# Nanobody changes against a Bifidobacteriaceae toxin

The target was a toxin from Bifidobacteriaceae: MNIFPSALKHGITPEQSVYVVEHALKIYELDNDPLKLLYLGADDKGTLLEVIATQTKYGHTIIHSMKMRTQYKKLLNTKRR

The starting nanobody, numbered sequentially along its chain, was: EVQLVESGGGLVQPGGSLRLSCTASGMSGSIVTIGWYRQAPGNQRELAATISSGGTIKYADSVKGRFTISRDKNTVYLQMNSLKPEDTAVYYCHLFERERRRELEQYWGQGTQVTVSS

Predicted structure:
């Protein structure tokens, strides 16, 4: 898993971001050329994060990571049918 | 509930071959991608091979030409030839399932150990 500098600007470590990608609670496809995914979940200490990854020539690459915004927290409480 | 059942791991000499299989069951949506990630001790989990529902295949550079992924419905296979000690890892089946138009679910298998040692 590659991590771009843009994923570090909100103080989230690479380890936090990778944990969320691997253990995400919800995953949304934001775009499909190139494929871009929004991962919503908690890191290993329980902090809710939003993480964006996209496919690059270096493989699946984390490009954005920050504490989860309130609008996305509601999605974690919704059971899918 | 979604279950991923892996098999086919084991101990093999360098230059040998193994075939992994993974069967997905219990899905409520459709497969987007299914495949294999691997994790050696002390390393991050990394892509080995995936295949999409449309048949698009991706390999890590380190396995190209040696590994072949194939799919039969909900079962994915990884043929691993010309195995090297650096291929030693736990191999995890990985599934992206589409739940809604833009919403995916991610599932991991329990992992199967592959050890390449003389």
């Amino acid at each position: 898993m590659n991590i771009f500098p843009s994923a570090l600007k909100h103080g989230i470590t690479p380890e936090q971001s990778v944990y969320v990608v691997e253990h995400a609670l919800k995953i949304y496809e934001l775009d499909n050329d190139p494929l871009k995914l929004l991962y919503l979940g908690a890191d290993d200490k329980g902090t809710l994060l939003e993480v964006i990854a996209t496919q690059t020539k270096y493989g699946h690459t984390i490009i954005h990571s920050m504490k989860m915004r309130t609008q996305y927290k509601k999605l974690l409480n919704t059971k899918r049918r | 509930e979604v279950q991923l059942v892996e098999s086919g791991g084991g101990l093999v000499q360098p230059g040998g071959s193994l075939r992994l299989s993974c069967t997905a069951s219990g899905m409520s949506g459709s497969i987007v991608t299914i495949g294999w990630y691997r994790q050696a001790p002390g390393n991050q989990r990394e892509l080995a091979a995936t295949i999409s529902s449309g048949g698009t295949i991706k390999y890590a550079d380190s396995v190209k030409g040696r590994f072949t992924i194939s799919r039969d419905k909900n079962t994915v296979y990884l043929q691993m030839n010309s195995l090297k000690p650096e291929d030693t890892a736990v191999y995890y089946c990985h599934l992206f399932e589409r739940e809604r138009r833009r919403e995916l679910e991610q599932y991991w298998g329990q992992g199967t150990q592959v050890t390449v040692s003389s």

All structures and binding outcomes here were computed predictions, not measurements.

## Step 1: lysine 58 to asparagine, arginine 102 to tyrosine

The binder's Lys58, in CDR2, grazed target Gln55, while Arg102, in CDR3, made a backbone-to-backbone hydrogen bond with target Glu29. The variant's predicted affinity increased, and it became the current lead.

Tyr102 kept that bond. Asn58 packed against target Thr56 and Lys57, hydrogen-bonding to the latter's backbone. Binder Tyr37 gained hydrogen bonds to target Gln55 and His60, and binder Phe96 reached target Leu35. The broader contact probably helped, though neither change could be credited alone.

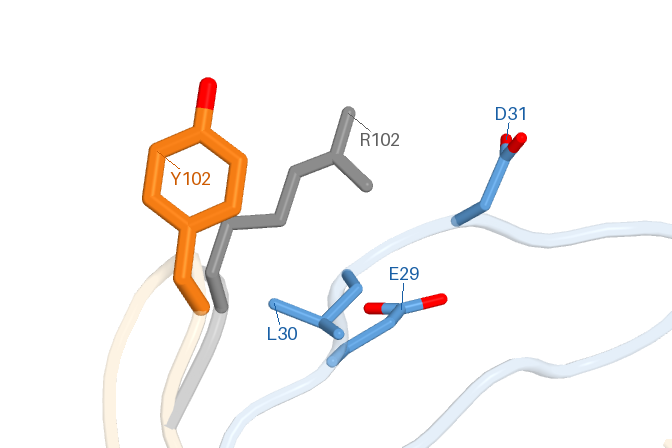
Arginine 102 to tyrosine near target Glu29, Leu30 and Asp31, with the old side chain gray, the new orange and target residues blue. Throughout, dashed lines are the polar contacts of just the one model drawn; the description keeps to bonds found in a majority of the models.

## Step 2: tyrosine 102 to valine, leucine 104 to proline

In CDR3, Tyr102 and Leu104 bonded backbone to backbone with target Glu29 and Ile27 respectively, and Leu104 packed against both. The variant was predicted to bind far more loosely than the current lead and was dropped.

No reliable pose emerged. Proline lacks an amide hydrogen and may have broken the backbone pairing, although valine could have contributed.

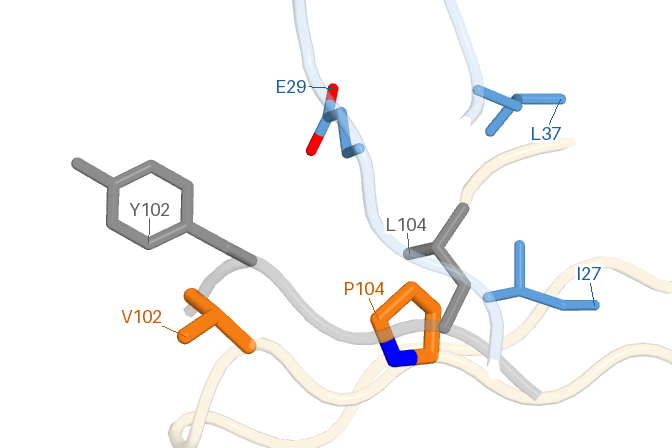
Leucine 104 to proline and tyrosine 102 to valine, overlaid on the earlier pose near target Ile27, Glu29 and Leu37.

## Step 3: glutamate 103 to isoleucine, leucine 104 to aspartate

The binder's Glu103 formed a salt bridge with target Lys26 and packed against Tyr28, while Leu104 lay on target Ile27 and Glu29. Predicted binding got much worse, so the current lead stayed.

The variant could not be placed confidently. Losing the salt bridge and putting a carboxylate beside hydrophobic Ile27 and acidic Glu29 were both plausible causes.

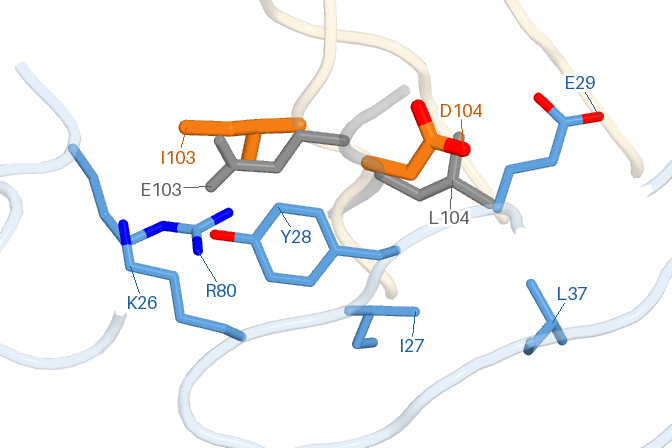
Glutamate 103 to isoleucine and leucine 104 to aspartate, overlaid on the earlier pose near target Lys26, Ile27, Tyr28, Glu29 and Leu37.

## Step 4: glutamate 99 to isoleucine

Glu99, in CDR3, had no consistent target contact. The change produced tighter predicted binding and was carried forward.

Ile99 only brushed target Arg80, too little to explain the gain.

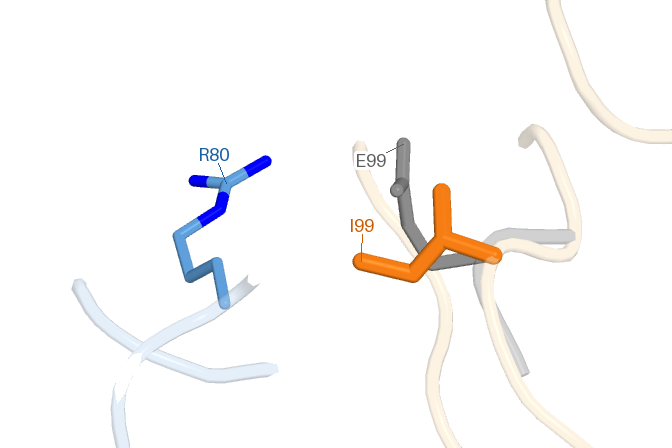
Glutamate 99 to isoleucine near target Arg80.

## Step 5: tyrosine 102 to glycine

The binder's Tyr102 held target Glu29 through its backbone. The glycine variant's predicted affinity decreased, and tyrosine stayed.

The hydrogen bond survived, so the contacts did not explain the loss. Glycine may have made the loop too flexible.

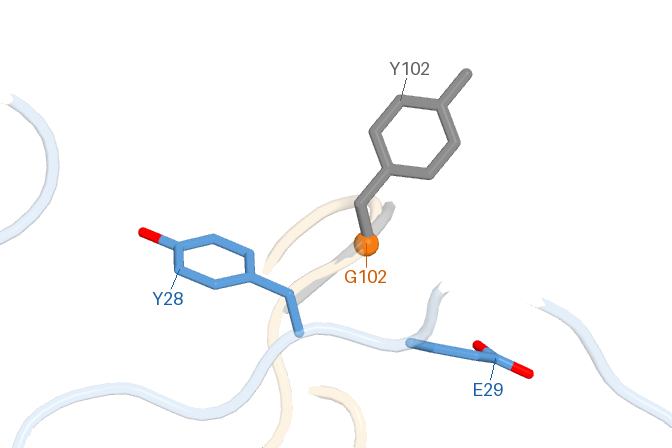
Tyrosine 102 to glycine near target Tyr28 and Glu29.

## Step 6: phenylalanine 96 to leucine, arginine 98 to threonine

In CDR3, Phe96 covered target Ile27, Leu35, Leu37 and Tyr39, and Arg98 formed a salt bridge with target Glu29. The variant was a looser predicted binder than the current lead and was set aside.

Leu96 reached only Leu37, Thr98 made no lasting contact, and binder Tyr37 lost its hydrogen bonds. Small gains at target Val18 and Glu22 apparently could not offset the reduced hydrophobic cover and missing charge pair.

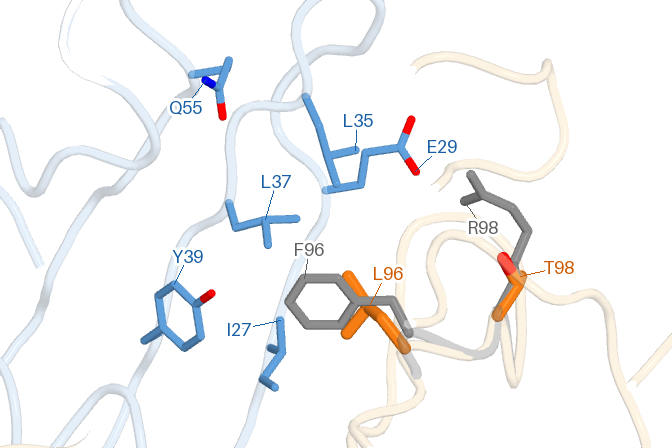
Phenylalanine 96 to leucine and arginine 98 to threonine near target Ile27, Glu29, Leu35, Leu37 and Tyr39.

## Step 7: tyrosine 102 to leucine, glutamate 105 to proline

Tyr102 paired with the backbone of target Glu29, and Glu105, also in CDR3, packed and formed a salt bridge with target Arg80. Modelled binding became far worse, and neither change was kept.

No dependable pose was found. Proline may have distorted the loop beside Leu104, but the lost bridge or ring could also have mattered.

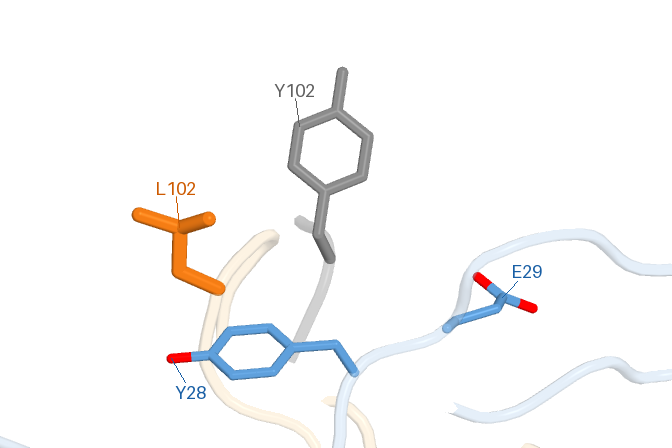
Tyrosine 102 to leucine, overlaid on the earlier pose near target Tyr28 and Glu29.

## Step 8: arginine 100 to lysine, leucine 104 to phenylalanine

Arg100, in CDR3, packed against target Arg80 and hydrogen-bonded to its backbone, but sat near the like charge of target Lys26. Leu104 touched target Ile27 and Glu29. The changes produced tighter predicted binding, making this the current lead.

The pose shifted, and Lys100 had no stable contact. Phe104 kept the backbone bond to Ile27 and extended its packing to target Tyr28, Leu35 and Leu37. Binder Tyr102 now packed against Glu29, while binder Tyr37 and Arg45 lost hydrogen bonds. The larger ring probably filled the hydrophobic patch better, though relief of charge repulsion may also have helped.

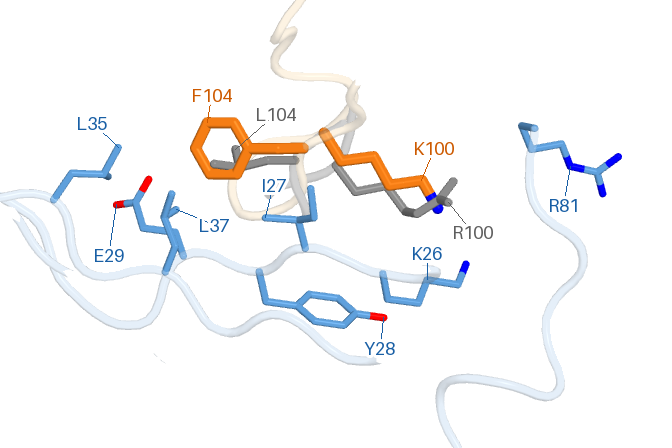
Leucine 104 to phenylalanine and arginine 100 to lysine near target Lys26, Ile27, Tyr28, Glu29, Leu35 and Leu37.

## Step 9: tyrosine 102 to aspartate, glutamate 105 to asparagine

The binder's Tyr102 packed and bonded with target Glu29, while Glu105 no longer had a regular partner. Predicted affinity decreased sharply, and the current lead stood.

Asp102 kept the backbone bond but not the packing, Asn105 skimmed target Ile27, and binder Phe104 lost target Tyr28. An acid beside Glu29 was a likely liability, though it was not tested alone.

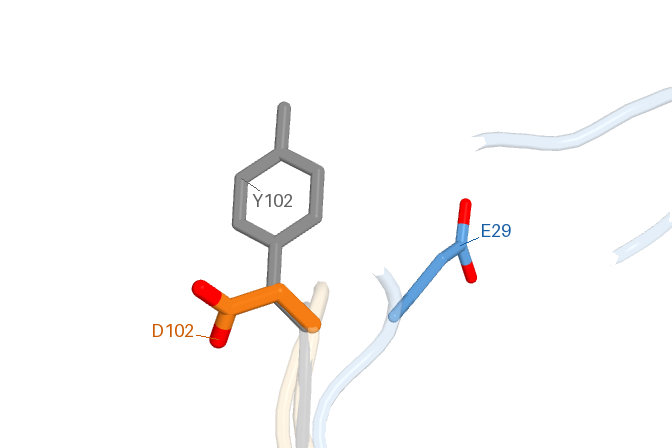
Tyrosine 102 to aspartate near target Glu29.

## Step 10: phenylalanine 104 to leucine, glutamate 105 to arginine

The binder's Phe104 spanned target Ile27 through Glu29, Leu35 and Leu37, while Glu105 was unengaged. The variant was predicted to bind far more loosely than the current lead and was discarded.

Leu104 kept the backbone bond but packed only against Ile27 and Leu37, and Arg105 found no steady partner. Binder Tyr102 lost its Glu29 packing, while binder Leu47 met target Gly59. Thinner packing probably hurt, but the charge reversal could have too.

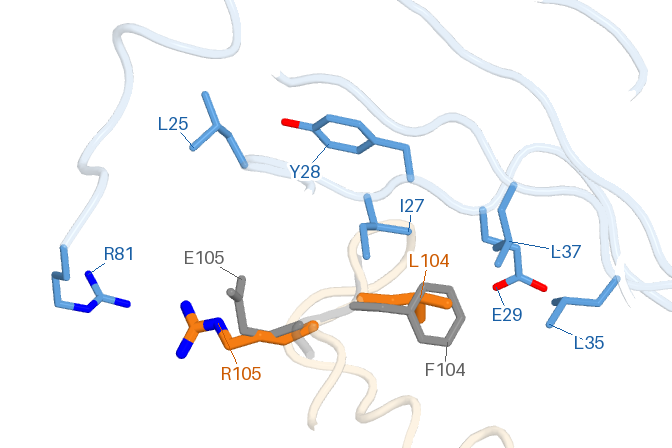
Phenylalanine 104 to leucine and glutamate 105 to arginine near target Ile27, Tyr28, Glu29, Leu35 and Leu37.

## Step 11: arginine 98 to glutamate, phenylalanine 104 to leucine

The binder's Arg98 paired with target Glu29, and Phe104 covered the neighboring hydrophobic patch. Predicted binding got much worse, so both original residues stayed.

Glu98 put a like charge beside Glu29, and Leu104 packed only against Ile27 and Glu29. Binder Tyr102 lost its packing and Trp108 its bond to target Glu22, though Val32 reached target Leu35. Repulsion and reduced packing probably compounded each other.

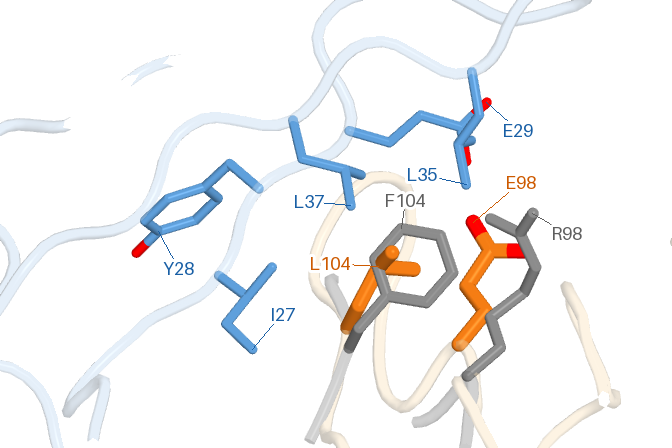
Arginine 98 to glutamate and phenylalanine 104 to leucine near target Ile27, Tyr28, Glu29, Leu35 and Leu37.

## Step 12: glutamate 103 to proline, phenylalanine 104 to tyrosine

The binder's Glu103 engaged target Lys26 and Tyr28, and Phe104 held target Ile27 and its surroundings. The changes produced far weaker predicted binding and were not kept.

The pose was uncertain. Proline removed the charge and may have bent the paired backbone, while tyrosine's hydroxyl may have suited the hydrophobic patch poorly.

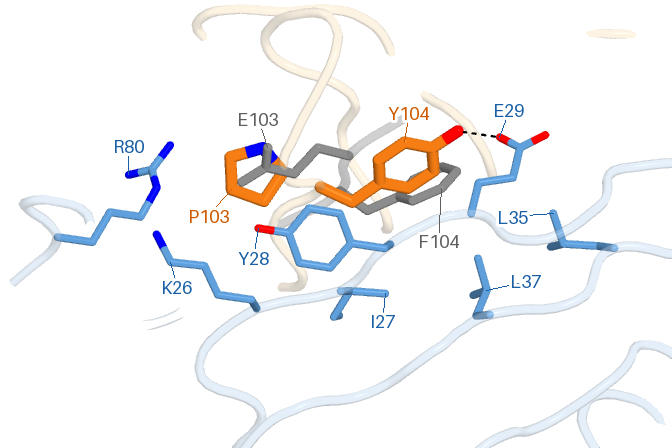
Glutamate 103 to proline and phenylalanine 104 to tyrosine near target Lys26, Ile27, Tyr28, Leu35 and Leu37.

## Step 13: arginine 98 to serine

The binder's Arg98 formed the salt bridge to target Glu29. Predicted affinity fell steeply, and arginine stayed.

Ser98 made no persistent contact. Binder Phe96 lost target Leu37, and Phe104 lost target Tyr28 and Leu35, despite new contacts from binder Glu105 and Gln106 to target Ala24 through Lys26. This single change suggested that the bridge also held the rings in place.

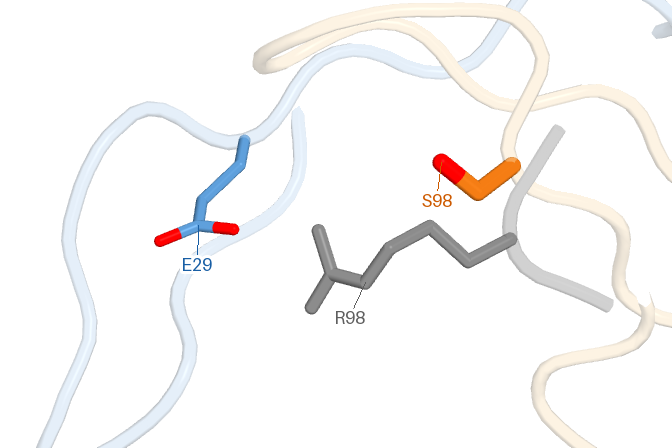
Arginine 98 to serine near target Glu29.

## Step 14: tyrosine 102 to phenylalanine

The binder's Tyr102 packed against target Glu29 and bonded to its backbone. The variant was predicted to bind about as tightly as the current lead, which was retained.

Phe102 preserved both interactions, suggesting that the hydroxyl was dispensable.

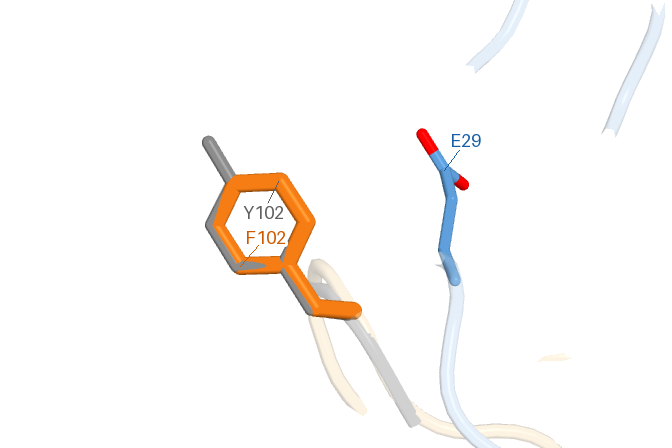
Tyrosine 102 to phenylalanine near target Glu29.

## Step 15: glutamate 103 to aspartate

The binder's Glu103 bridged to target Lys26 and rested against Tyr28. Modelled binding became far worse, and glutamate stayed.

No trustworthy pose resulted. Since the charge was unchanged, aspartate's shorter reach or different backbone preferences were the likely cause.

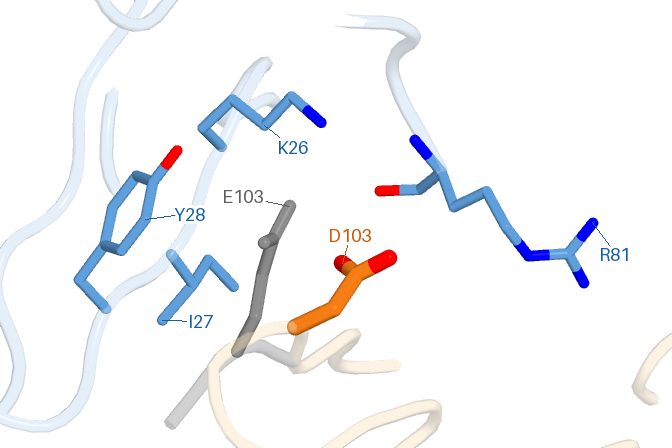
Glutamate 103 to aspartate, overlaid on the earlier pose near target Lys26, Ile27 and Tyr28.

## Step 16: arginine 101 to leucine, glutamate 103 to arginine

Arg101, in CDR3, lightly touched target Glu29, while Glu103 paired with target Lys26. The changes produced far weaker predicted binding and were dropped.

The variant had no well-defined pose. Arg103 probably repelled Lys26, though leucine's share was unknown.

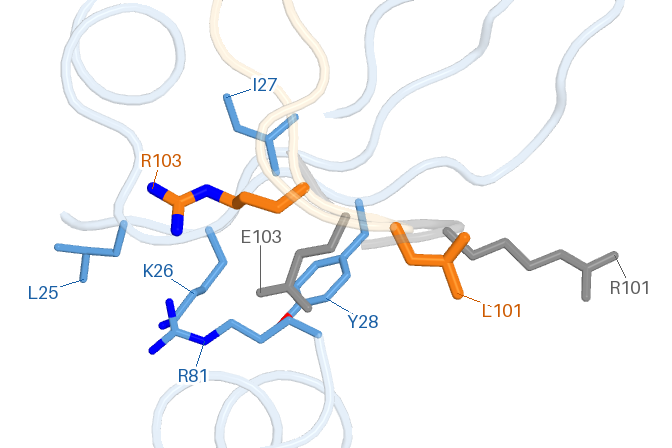
Arginine 101 to leucine and glutamate 103 to arginine, overlaid on the earlier pose near target Lys26, Ile27 and Tyr28.

## The resulting design and the target's preferences

The best design came from step 8 and carried Asn58, Ile99, Lys100, Tyr102 and Phe104. It had a confidently modelled interface and far better predicted binding than the start.

Its sequence was: EVQLVESGGGLVQPGGSLRLSCTASGMSGSIVTIGWYRQAPGNQRELAATISSGGTINYADSVKGRFTISRDKNTVYLQMNSLKPEDTAVYYCHLFERIKRYEFEQYWGQGTQVTVSS

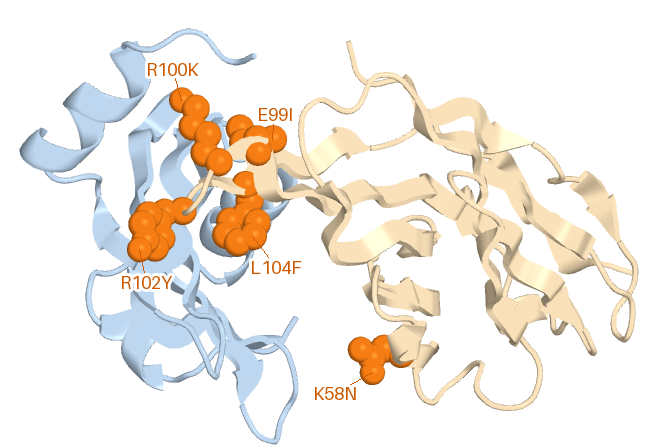
The whole final complex, with the target pale blue, the binder pale orange and the changed side chains as orange spheres.

The predictions favored a CDR3 that paired with the target strand from Lys26 to Glu29, using the backbones of binder residues 102 and 104. They favored arginine at 98 opposite target Glu29 and glutamate specifically at 103 opposite target Lys26. Phenylalanines at 96 and 104 suited the hydrophobic surface around target Ile27 and Leu37, either tyrosine or phenylalanine served at 102, and isoleucine beat glutamate at 99. Binder Gln44, Arg45, Gln106 and Trp108 also contacted the target helix around Val18, Val21 and Glu22, but were never varied.

The predictions disfavored losing or reversing either salt bridge, shortening Glu103, and placing glycine at 102. Variants with proline at 103 through 105, aspartate at 102 or 104, or smaller replacements for the phenylalanines also fared poorly, although each carried a second change.